Q: What is the target, and where does the binder sit on it?

A: It is a bacterial arsenate reductase. The binder, a 69-residue minibinder with two helices and an acidic tail, lies across a patch of helices and neighbouring loops. Every structure here, and every gain, loss or tie, is a computed estimate rather than a measurement.

Q: The target sequence is: MYTIYGIKNCSTMKKAFTWLESEGLAYTFVDYAKQKPSLEDLQRWQAGFGELPVNKAGTTFRKFKEAYEAASAEEQAQLLIANPSALKRPILEGPGLLLKSFKAEEWAHHLIKS

The starting binder is: QMSPEEMLRFLFRILRILRRRGHSGRARRLRRIVIQLIIIVLAEYSEIELKRAEGEEEEEEEEEEEENQ

The predicted pose of the binder on its target:
Amino acid sequence: MYTIYGIKNCSTMKKAFTWLESEGLAYTFVDYAKQKPSLEDLQRWQAGFGELPVNKAGTTFRKFKEAYEAASAEEQAQLLIANPSALKRPILEGPGLLLKSFKAEEWAHHLIKS
Amino acid sequence: QMSPEEMLRFLFRILRILRRRGHSGRARRLRRIVIQLIIIVLAEYSEIELKRAEGEEEEEEEEEEEENQ
């Protein structure tokens, strides 16, 4: 069972949904608009990726970058939870698996074995 | 009454002033308050930002992995 996180109507998310469905992979979608990440989600993602999965090129993050740079680790998490459009999307999580951003080749490598 | 954007600009201006005042206990407490206010204003904005972000394509960044052997 896989869990995919992101923003429902984003074109990249739609590509990821279509890819998962075409490969017959079962998943649950968590929409950032309806269920903001928990602190535990961010901690898990930070541990798995080695950094918080922030979309630093996005305009949302740029709006609070200065606050983020001045913030403690706890405040950084609060900023992201308050504005999850600053997080990378999709995030895909499953048993022994954590991926960010949709890249069909990379996802096939990890999810579709030879 | 201020718009959320005007309030954020004001709060960032205050934050810049407080960052220049160093690490005194008072300056640190005031920075935390200002950051908490920024969080509140951003949360009020978040629905609009999520809608706008639906049209935003995520940019790919080259990531430098930690050193291989």

Step 1 makes the binder mutations p.Phe12Glu, p.Ser46Gln and p.Leu50Phe. Phe12 lies against target Lys63, Phe64, Glu66 and Ala67, Ser46 grazes target Lys36, Ala82 and Asn83, and Leu50 rests on target Ile7, Tyr32, Ala33, Pro84 and Ser85. What happens?

A: Predicted affinity rises, making this the best design so far. Glu12 hydrogen-bonds to the target backbone at Lys65, Glu66 and Ala67, Phe50 keeps the leucine's partners, and Gln46 makes little contact. In the shifted pose, binder Arg19 forms salt bridges with target Glu66 and Glu69. The polar contacts may help, but no mutation is tested alone.

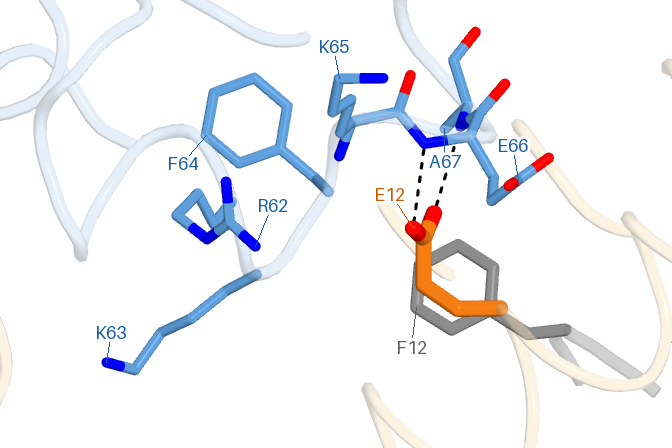
The p.Phe12Glu site beside target Lys63 to Ala67, with the old side chain gray, the new one orange and target residues blue. In every panel, a dashed line is a polar contact in that particular model; a bond that most other predictions lack is treated as absent in the text.

Q: Step 2 is p.Glu54Tyr, where the glutamate touches target Ile7 and Asn9. How does it fare?

A: It is predicted to stabilize the complex and is carried forward. Tyr54 contacts target Lys8, Asn9 and Ala33 and hydrogen-bonds to the Lys8 backbone. The pose moves too, letting binder Gln46 bond to the backbone of target Ser85, so the benefit may be indirect.

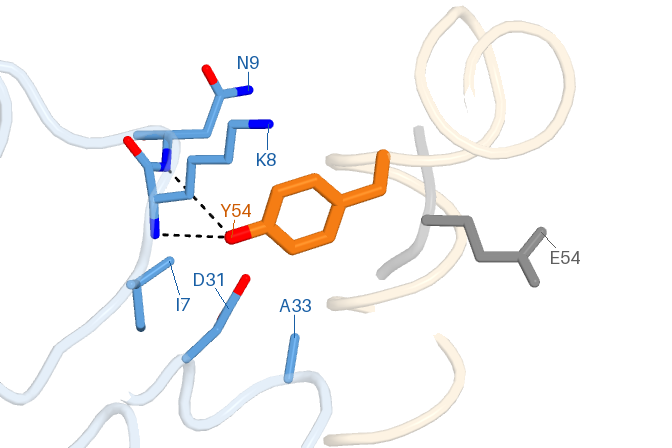
The p.Glu54Tyr site near target Lys8, Asn9 and Ala33, with the old binder laid onto the new pose.

Q: Step 3, p.Glu12Met, replaces the glutamate bonded to the target backbone at Lys65 to Ala67. What follows?

A: Predicted affinity falls. Met12 touches target Phe64, Glu66 and Ala67, but the backbone bonds vanish, as does binder Arg19's salt bridge to target Glu66. A carboxylate can accept hydrogen bonds from exposed backbone amides, which probably suits this spot better than hydrophobic contact.

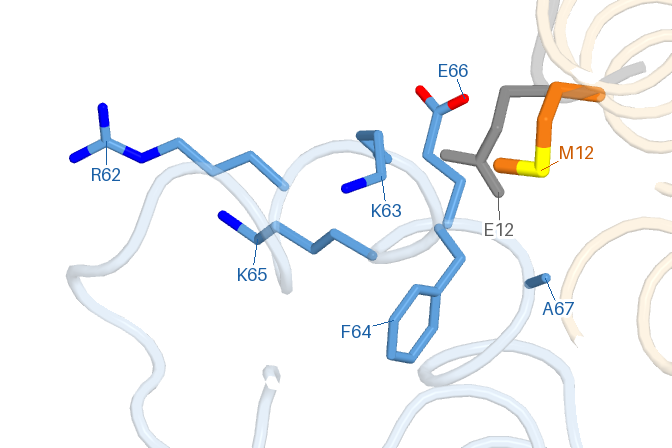
The p.Glu12Met site beside target Lys63 to Ala67.

Q: Step 4 pairs p.Phe50Tyr with p.Glu58Lys. Phe50 sits on target Ile7, Tyr32, Ala33 and Pro84, while Glu58 has no lasting partner. What is the result?

A: By the model, this variant is less likely to bind. Tyr50 keeps only target Ala33, and Lys58 just brushes target Asn9. The added hydroxyl may fit poorly in this largely nonpolar patch, though the charge reversal could contribute.

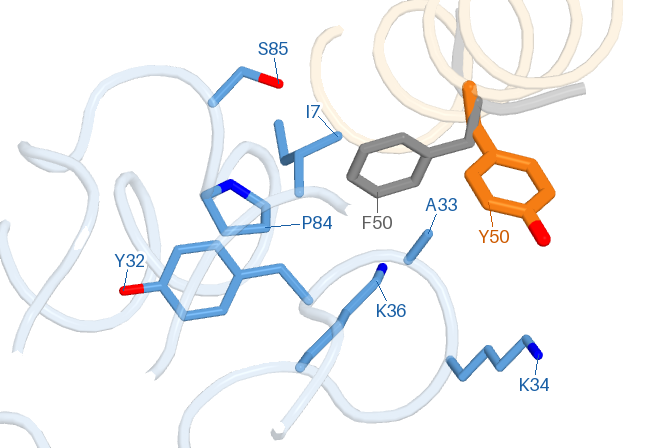
The p.Phe50Tyr site with target Ile7, Tyr32, Ala33 and Pro84.

Q: Step 5 combines p.Gln46Glu and p.Tyr54Leu. Gln46 touches target Asn83 and Pro84 and bonds to Ser85, and Tyr54 meets target Lys8, Asn9 and Ala33. What changes?

A: The pair is predicted to destabilize the complex. Glu46 preserves the glutamine's contacts, while Leu54 loses hold of the target and the pose shifts. Either that loss or the new charge could be responsible.

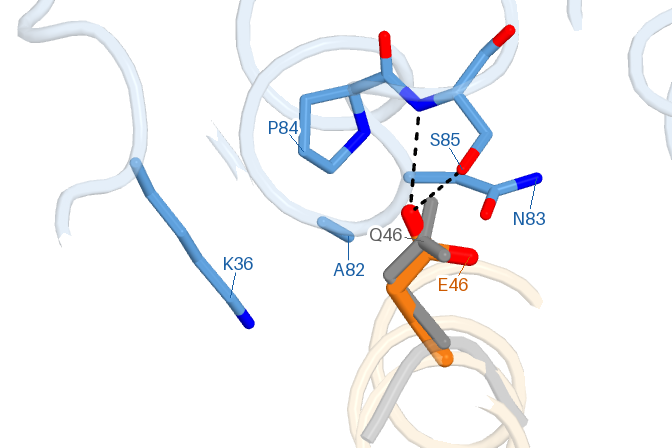
The p.Gln46Glu site near target Asn83, Pro84 and Ser85.

Q: Step 6 brings p.Glu5Arg, p.Glu47Arg and p.Phe50Met. The glutamates pair with target Lys63 and Lys36 respectively, and Phe50 covers the patch around target Tyr32. And the prediction?

A: Predicted affinity drops. Neither arginine finds a stable partner, and Met50 retains only target Ile7 and Ala33. Placing positive charges beside lysines plausibly adds to the cost of reduced packing.

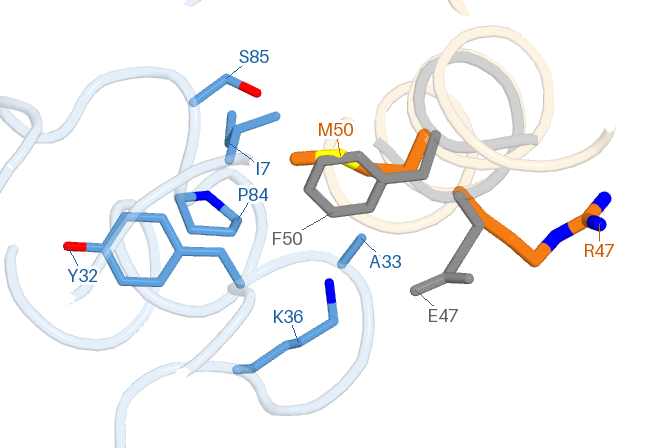
The p.Phe50Met and p.Glu47Arg sites with target Ile7, Tyr32, Ala33 and Lys36.

Q: Step 7 joins p.Phe50Met, on that same patch, to p.Glu58Asp, where the glutamate is unengaged. What comes of it?

A: Predicted affinity falls sharply. Met50 scarcely reaches target Ala33, Asp58 stays free, and binder Gln46 loses its backbone bond to target Ser85 as the pose moves. The missing ring seems the likelier cause, though the contacts leave the size of the fall unexplained.

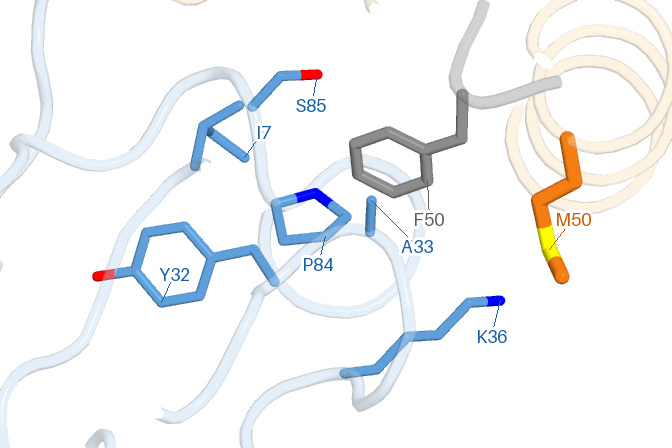
The p.Phe50Met site beside target Ile7, Tyr32, Ala33 and Pro84.

Q: Step 8 makes p.Leu15Arg, p.Leu42Val and p.Tyr45Arg. Leu15 contacts target Glu66 and Ala67, Leu42 target Phe64 and Asn83, and Tyr45 target Lys63. What does the model say?

A: The variant is much less likely to bind, and the model cannot place it reliably, so new contacts are unknown. Adding charges and shortening a leucine may disrupt the hydrophobic face.

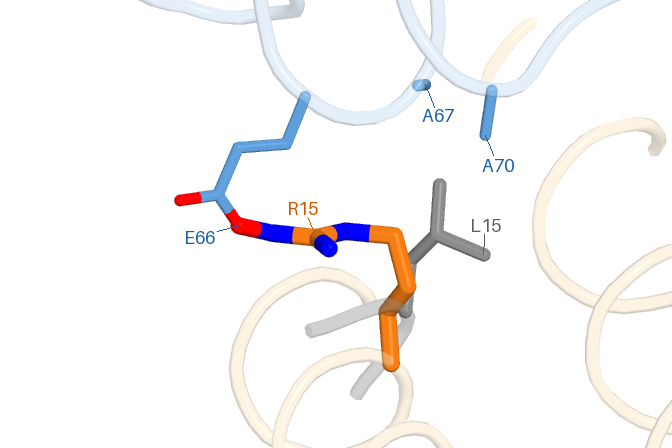
The p.Leu15Arg site near target Glu66, Ala67 and Ala70.

Q: Step 9 has p.Arg16Asn, p.Ala43Tyr and p.Gln46Asn. Arg16 forms a salt bridge with target Glu66, Ala43 skims target Ala82, and Gln46 bonds to target Ser85. How do they do?

A: Together they are predicted to destabilize the complex. Tyr43 gains contact with target Lys36 and Ala82, but Asn16 trades the salt bridge for a hydrogen bond, and Asn46 touches only target Asn83. The asparagines may be too short to replace what is lost.

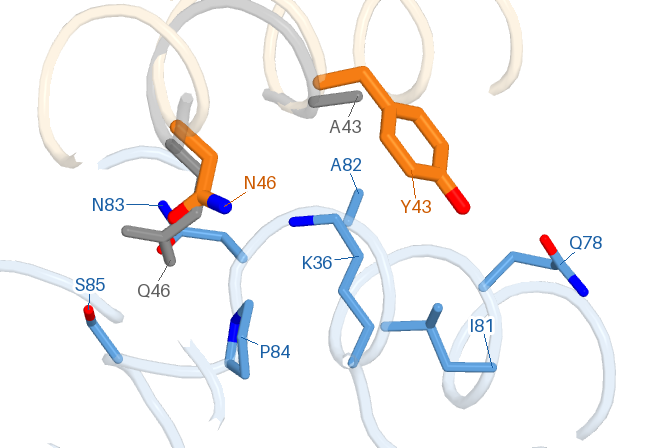
The p.Gln46Asn and p.Ala43Tyr sites with target Lys36 and Ala82 to Ser85.

Q: Step 10 is p.Phe50Met alone, replacing the ring on target Ile7, Tyr32, Ala33 and Pro84. What is its effect?

A: Predicted affinity goes down. Met50 holds only target Ala33, the pose shifts, and the binder loses Glu5's salt bridge to target Lys63 and Gln46's backbone bond to target Ser85. The broad, rigid ring apparently helps seat the whole binder.

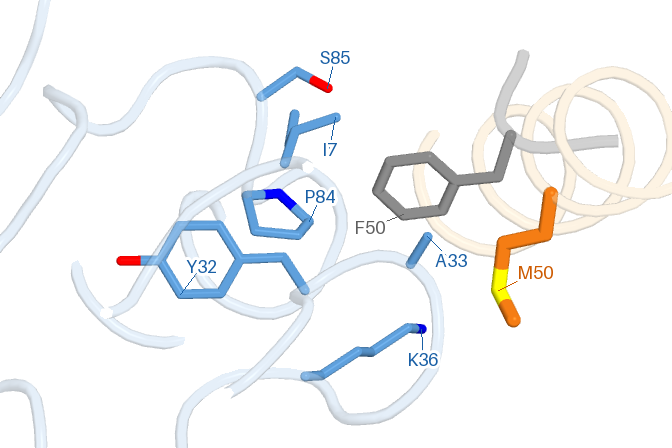
The p.Phe50Met site among target Ile7, Tyr32, Ala33 and Pro84.

Q: Step 11 makes p.Glu12Asp, p.Gln46Glu and p.Glu47Asp. The old residues bond to the target's Lys65 to Ala67 backbone, Ser85 and Lys36, respectively. What happens?

A: By the model, binding becomes far less likely. Asp12 loses the backbone bonds, Asp47 loses the salt bridge, and Glu46 still bonds to target Ser85 but not to its backbone. Aspartate is one carbon shorter than glutamate, so reach probably matters as well as charge.

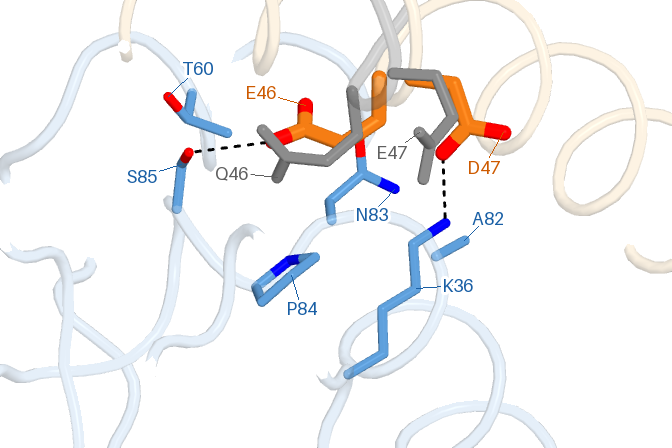
The p.Gln46Glu and p.Glu47Asp sites near target Lys36, Pro84 and Ser85.

Q: Step 12 is p.Leu8Phe, at a leucine only lightly touching target Lys63. What is the outcome?

A: It is predicted to destabilize the complex strongly. Phe8 settles against target Lys63 and Phe64, but binder Glu12 loses contact with both, and binder Glu5 loses its salt bridge. The ring seems to crowd out its neighbours.

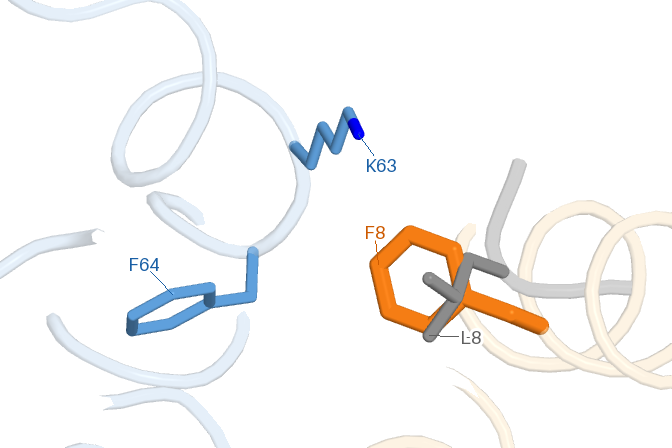
The p.Leu8Phe site beside target Lys63 and Phe64.

Q: Step 13 combines p.Glu12Pro, p.Arg19Leu and p.Glu57Asp. Glu12 holds the target backbone, Arg19 pairs with target Glu66 and Glu69, and Glu57 grazes target Asn9. How does this go?

A: Predicted affinity plunges. Pro12 makes only glancing contact, Leu19 keeps just target Ala70, and Asp57 changes little. The lost polar bonds probably matter, and proline may also distort the binder's first helix.

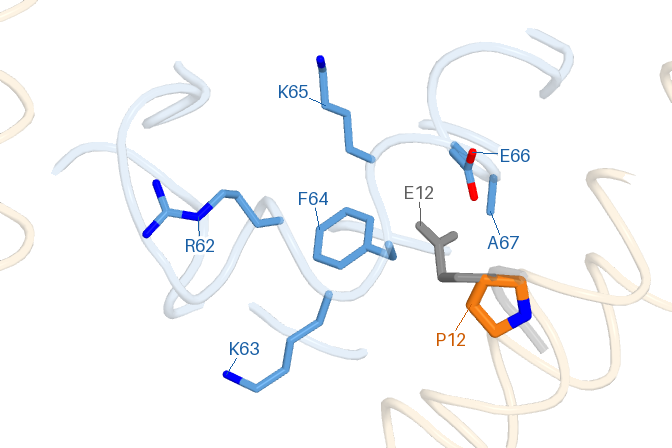
The p.Glu12Pro site beside target Lys63 to Ala67.

Q: Step 14 makes p.Glu12Lys, p.Ile39His and p.Leu42Asp. Glu12 has its backbone bonds, Ile39 lies on target Gln78 and Leu79, and Leu42 on target Phe64 and Asn83. What results?

A: The model rates binding far less likely and finds no dependable placement. Lysine cannot accept the glutamate's hydrogen bonds, and polar groups probably suit target Leu79 and Phe64 poorly, but the effects cannot be separated.

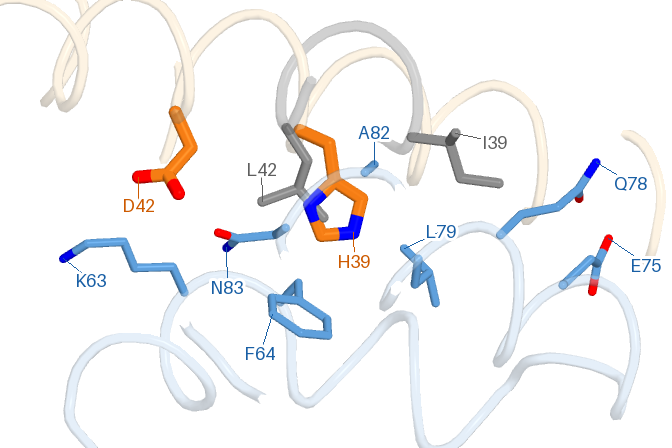
The p.Ile39His and p.Leu42Asp sites near target Phe64, Gln78 and Leu79, with the variant laid onto the earlier pose.

Q: Step 15 pairs p.Tyr54Glu with p.Glu56Gly. Tyr54 contacts target Lys8, Asn9 and Ala33, while Glu56 has no regular partner. What is predicted?

A: Predicted affinity rises, and this replaces the step 2 variant as the best design so far. Neither new residue holds the target, so the contacts do not explain the gain. Glycine might free the tail, and Tyr54 appears dispensable in this setting.

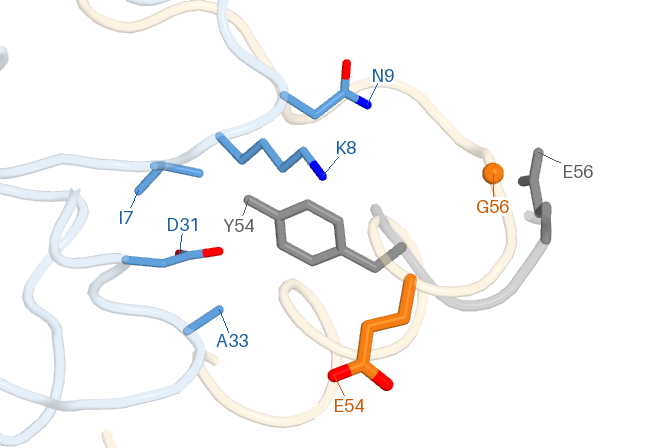
The p.Tyr54Glu and p.Glu56Gly sites near target Lys8, Asn9 and Ala33.

Q: Step 16 is p.Glu58Asp, with Glu58 now resting on target Asn9. What does it do?

A: Predicted affinity is essentially unchanged, and the mutation is not kept. Asp58 forms a salt bridge with target Lys14, but such a pairing on an exposed, flexible tail may be worth little.

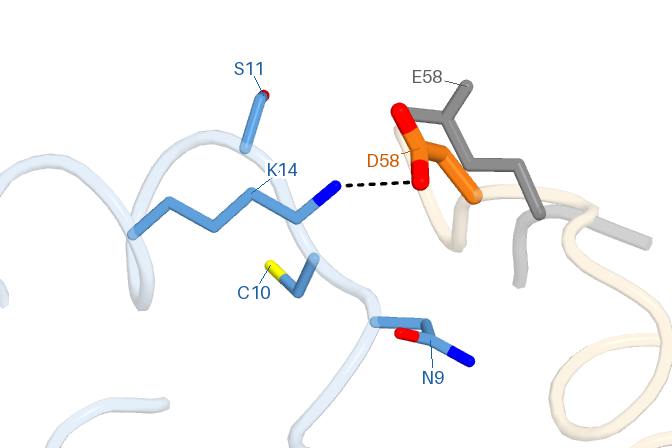
The p.Glu58Asp site near target Asn9 and Lys14.

Q: Step 17 makes p.Ile39Val, p.Tyr45Ile and p.Glu58Asp. Ile39 touches target Gln78 and Leu79, Tyr45 target Lys63, and Glu58 target Asn9. How does it compare?

A: The set is predicted to stabilize the complex and becomes the best design so far. Val39 keeps the same partners, while Ile45 and Asp58 have no persistent ones. The pose shifts, bringing binder Leu8 onto target Lys63 and binder Ala43 onto target Ala82. Smaller side chains may let the helices settle, though none earns the credit alone.

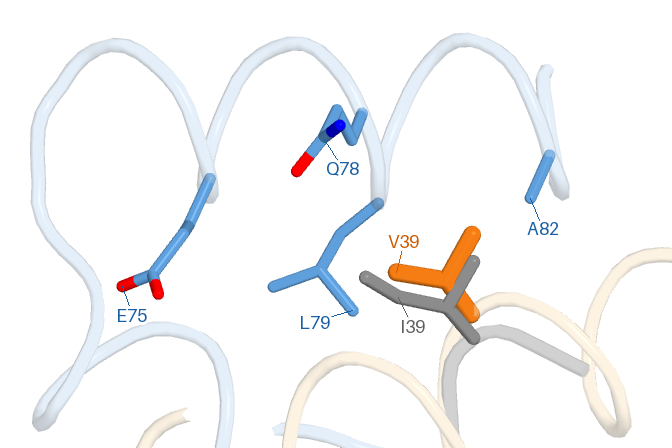
The p.Ile39Val site beside target Gln78 and Leu79.

Q: Step 18 brings p.Val39Ile, p.Phe50Met and p.Glu64Gln. Val39 meets target Gln78 and Leu79, Phe50 covers its usual patch, and the tail's Glu64 makes a backbone hydrogen bond to target Asn55. What follows?

A: Predicted affinity falls steeply. Ile39 keeps the valine's partners, but Met50 and Gln64 make only faint contact, and binder Gln46 loses its backbone bond to target Ser85. Given step 10, removing the ring probably explains part of this.

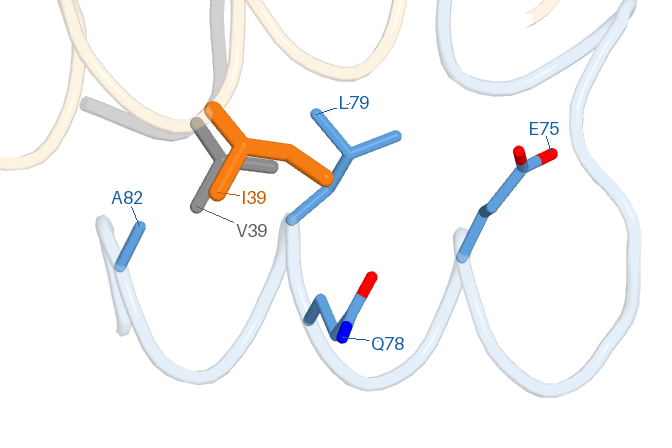
The p.Val39Ile site beside target Gln78 and Leu79.

Q: Step 19 pairs p.Ile35Arg with p.Gln46Glu. Ile35 rests on target Ala70, Ala71 and Glu75, and Gln46 bonds to target Ser85. What happens?

A: This variant is much less likely to bind, by the model, and has no trustworthy pose. Earlier Glu46 variants still dock, so suspicion falls on the long, charged arginine facing the target's alanines.

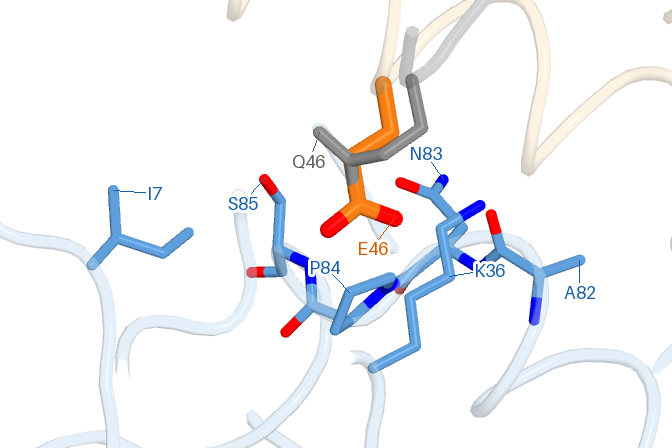
The p.Gln46Glu site near target Asn83 to Ser85, with the variant laid onto the earlier pose.

Q: Which design is best overall?

A: The step 17 design, with a confidently modelled interface and predicted affinity far above the start. It carries p.Phe12Glu, p.Ile39Val, p.Tyr45Ile, p.Ser46Gln, p.Leu50Phe, p.Glu56Gly and p.Glu58Asp, with position 54 back at glutamate.

Its sequence is: QMSPEEMLRFLERILRILRRRGHSGRARRLRRIVIQLIVIVLAEIQEIEFKRAEGGEDEEEEEEEEENQ

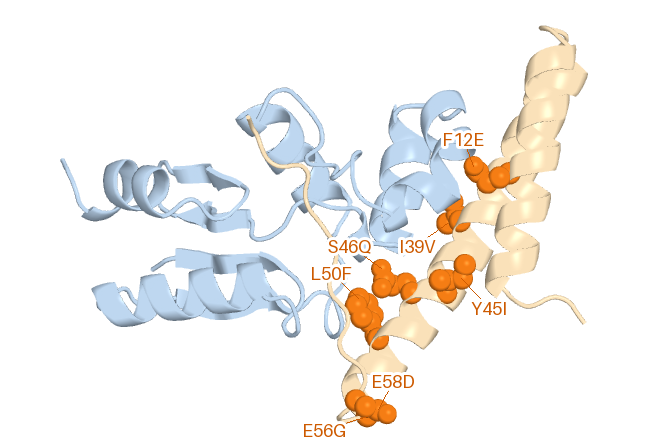
The whole final complex, with the target pale blue, the binder pale orange and side chains that differ from the start as orange spheres.

Q: What does this target want from a binder?

A: The predictions favor phenylalanine at binder position 50, against target Ile7, Tyr32, Ala33 and Pro84, and glutamate at 12, bonded to the target backbone at Glu66 and Ala67. These have the clearest support from single mutations.

Less directly, they favor aliphatic side chains at 15, 35, 39 and 42, covering target Phe64, Ala67, Ala70 and Leu79, and glutamine at 46 for target Ser85. Around these, binder Glu5 and Glu47 suit target Lys63 and Lys36, while binder Arg16 and Arg19 suit target Glu66.

They argue against methionine at 12 or 50 and a bulky ring at 8. Combined mutations also caution against charges on the hydrophobic face, shortened polar side chains, and proline in the first helix. Extra contacts are not enough in themselves, since a new one can displace others or, on the tail, add nothing to predicted affinity.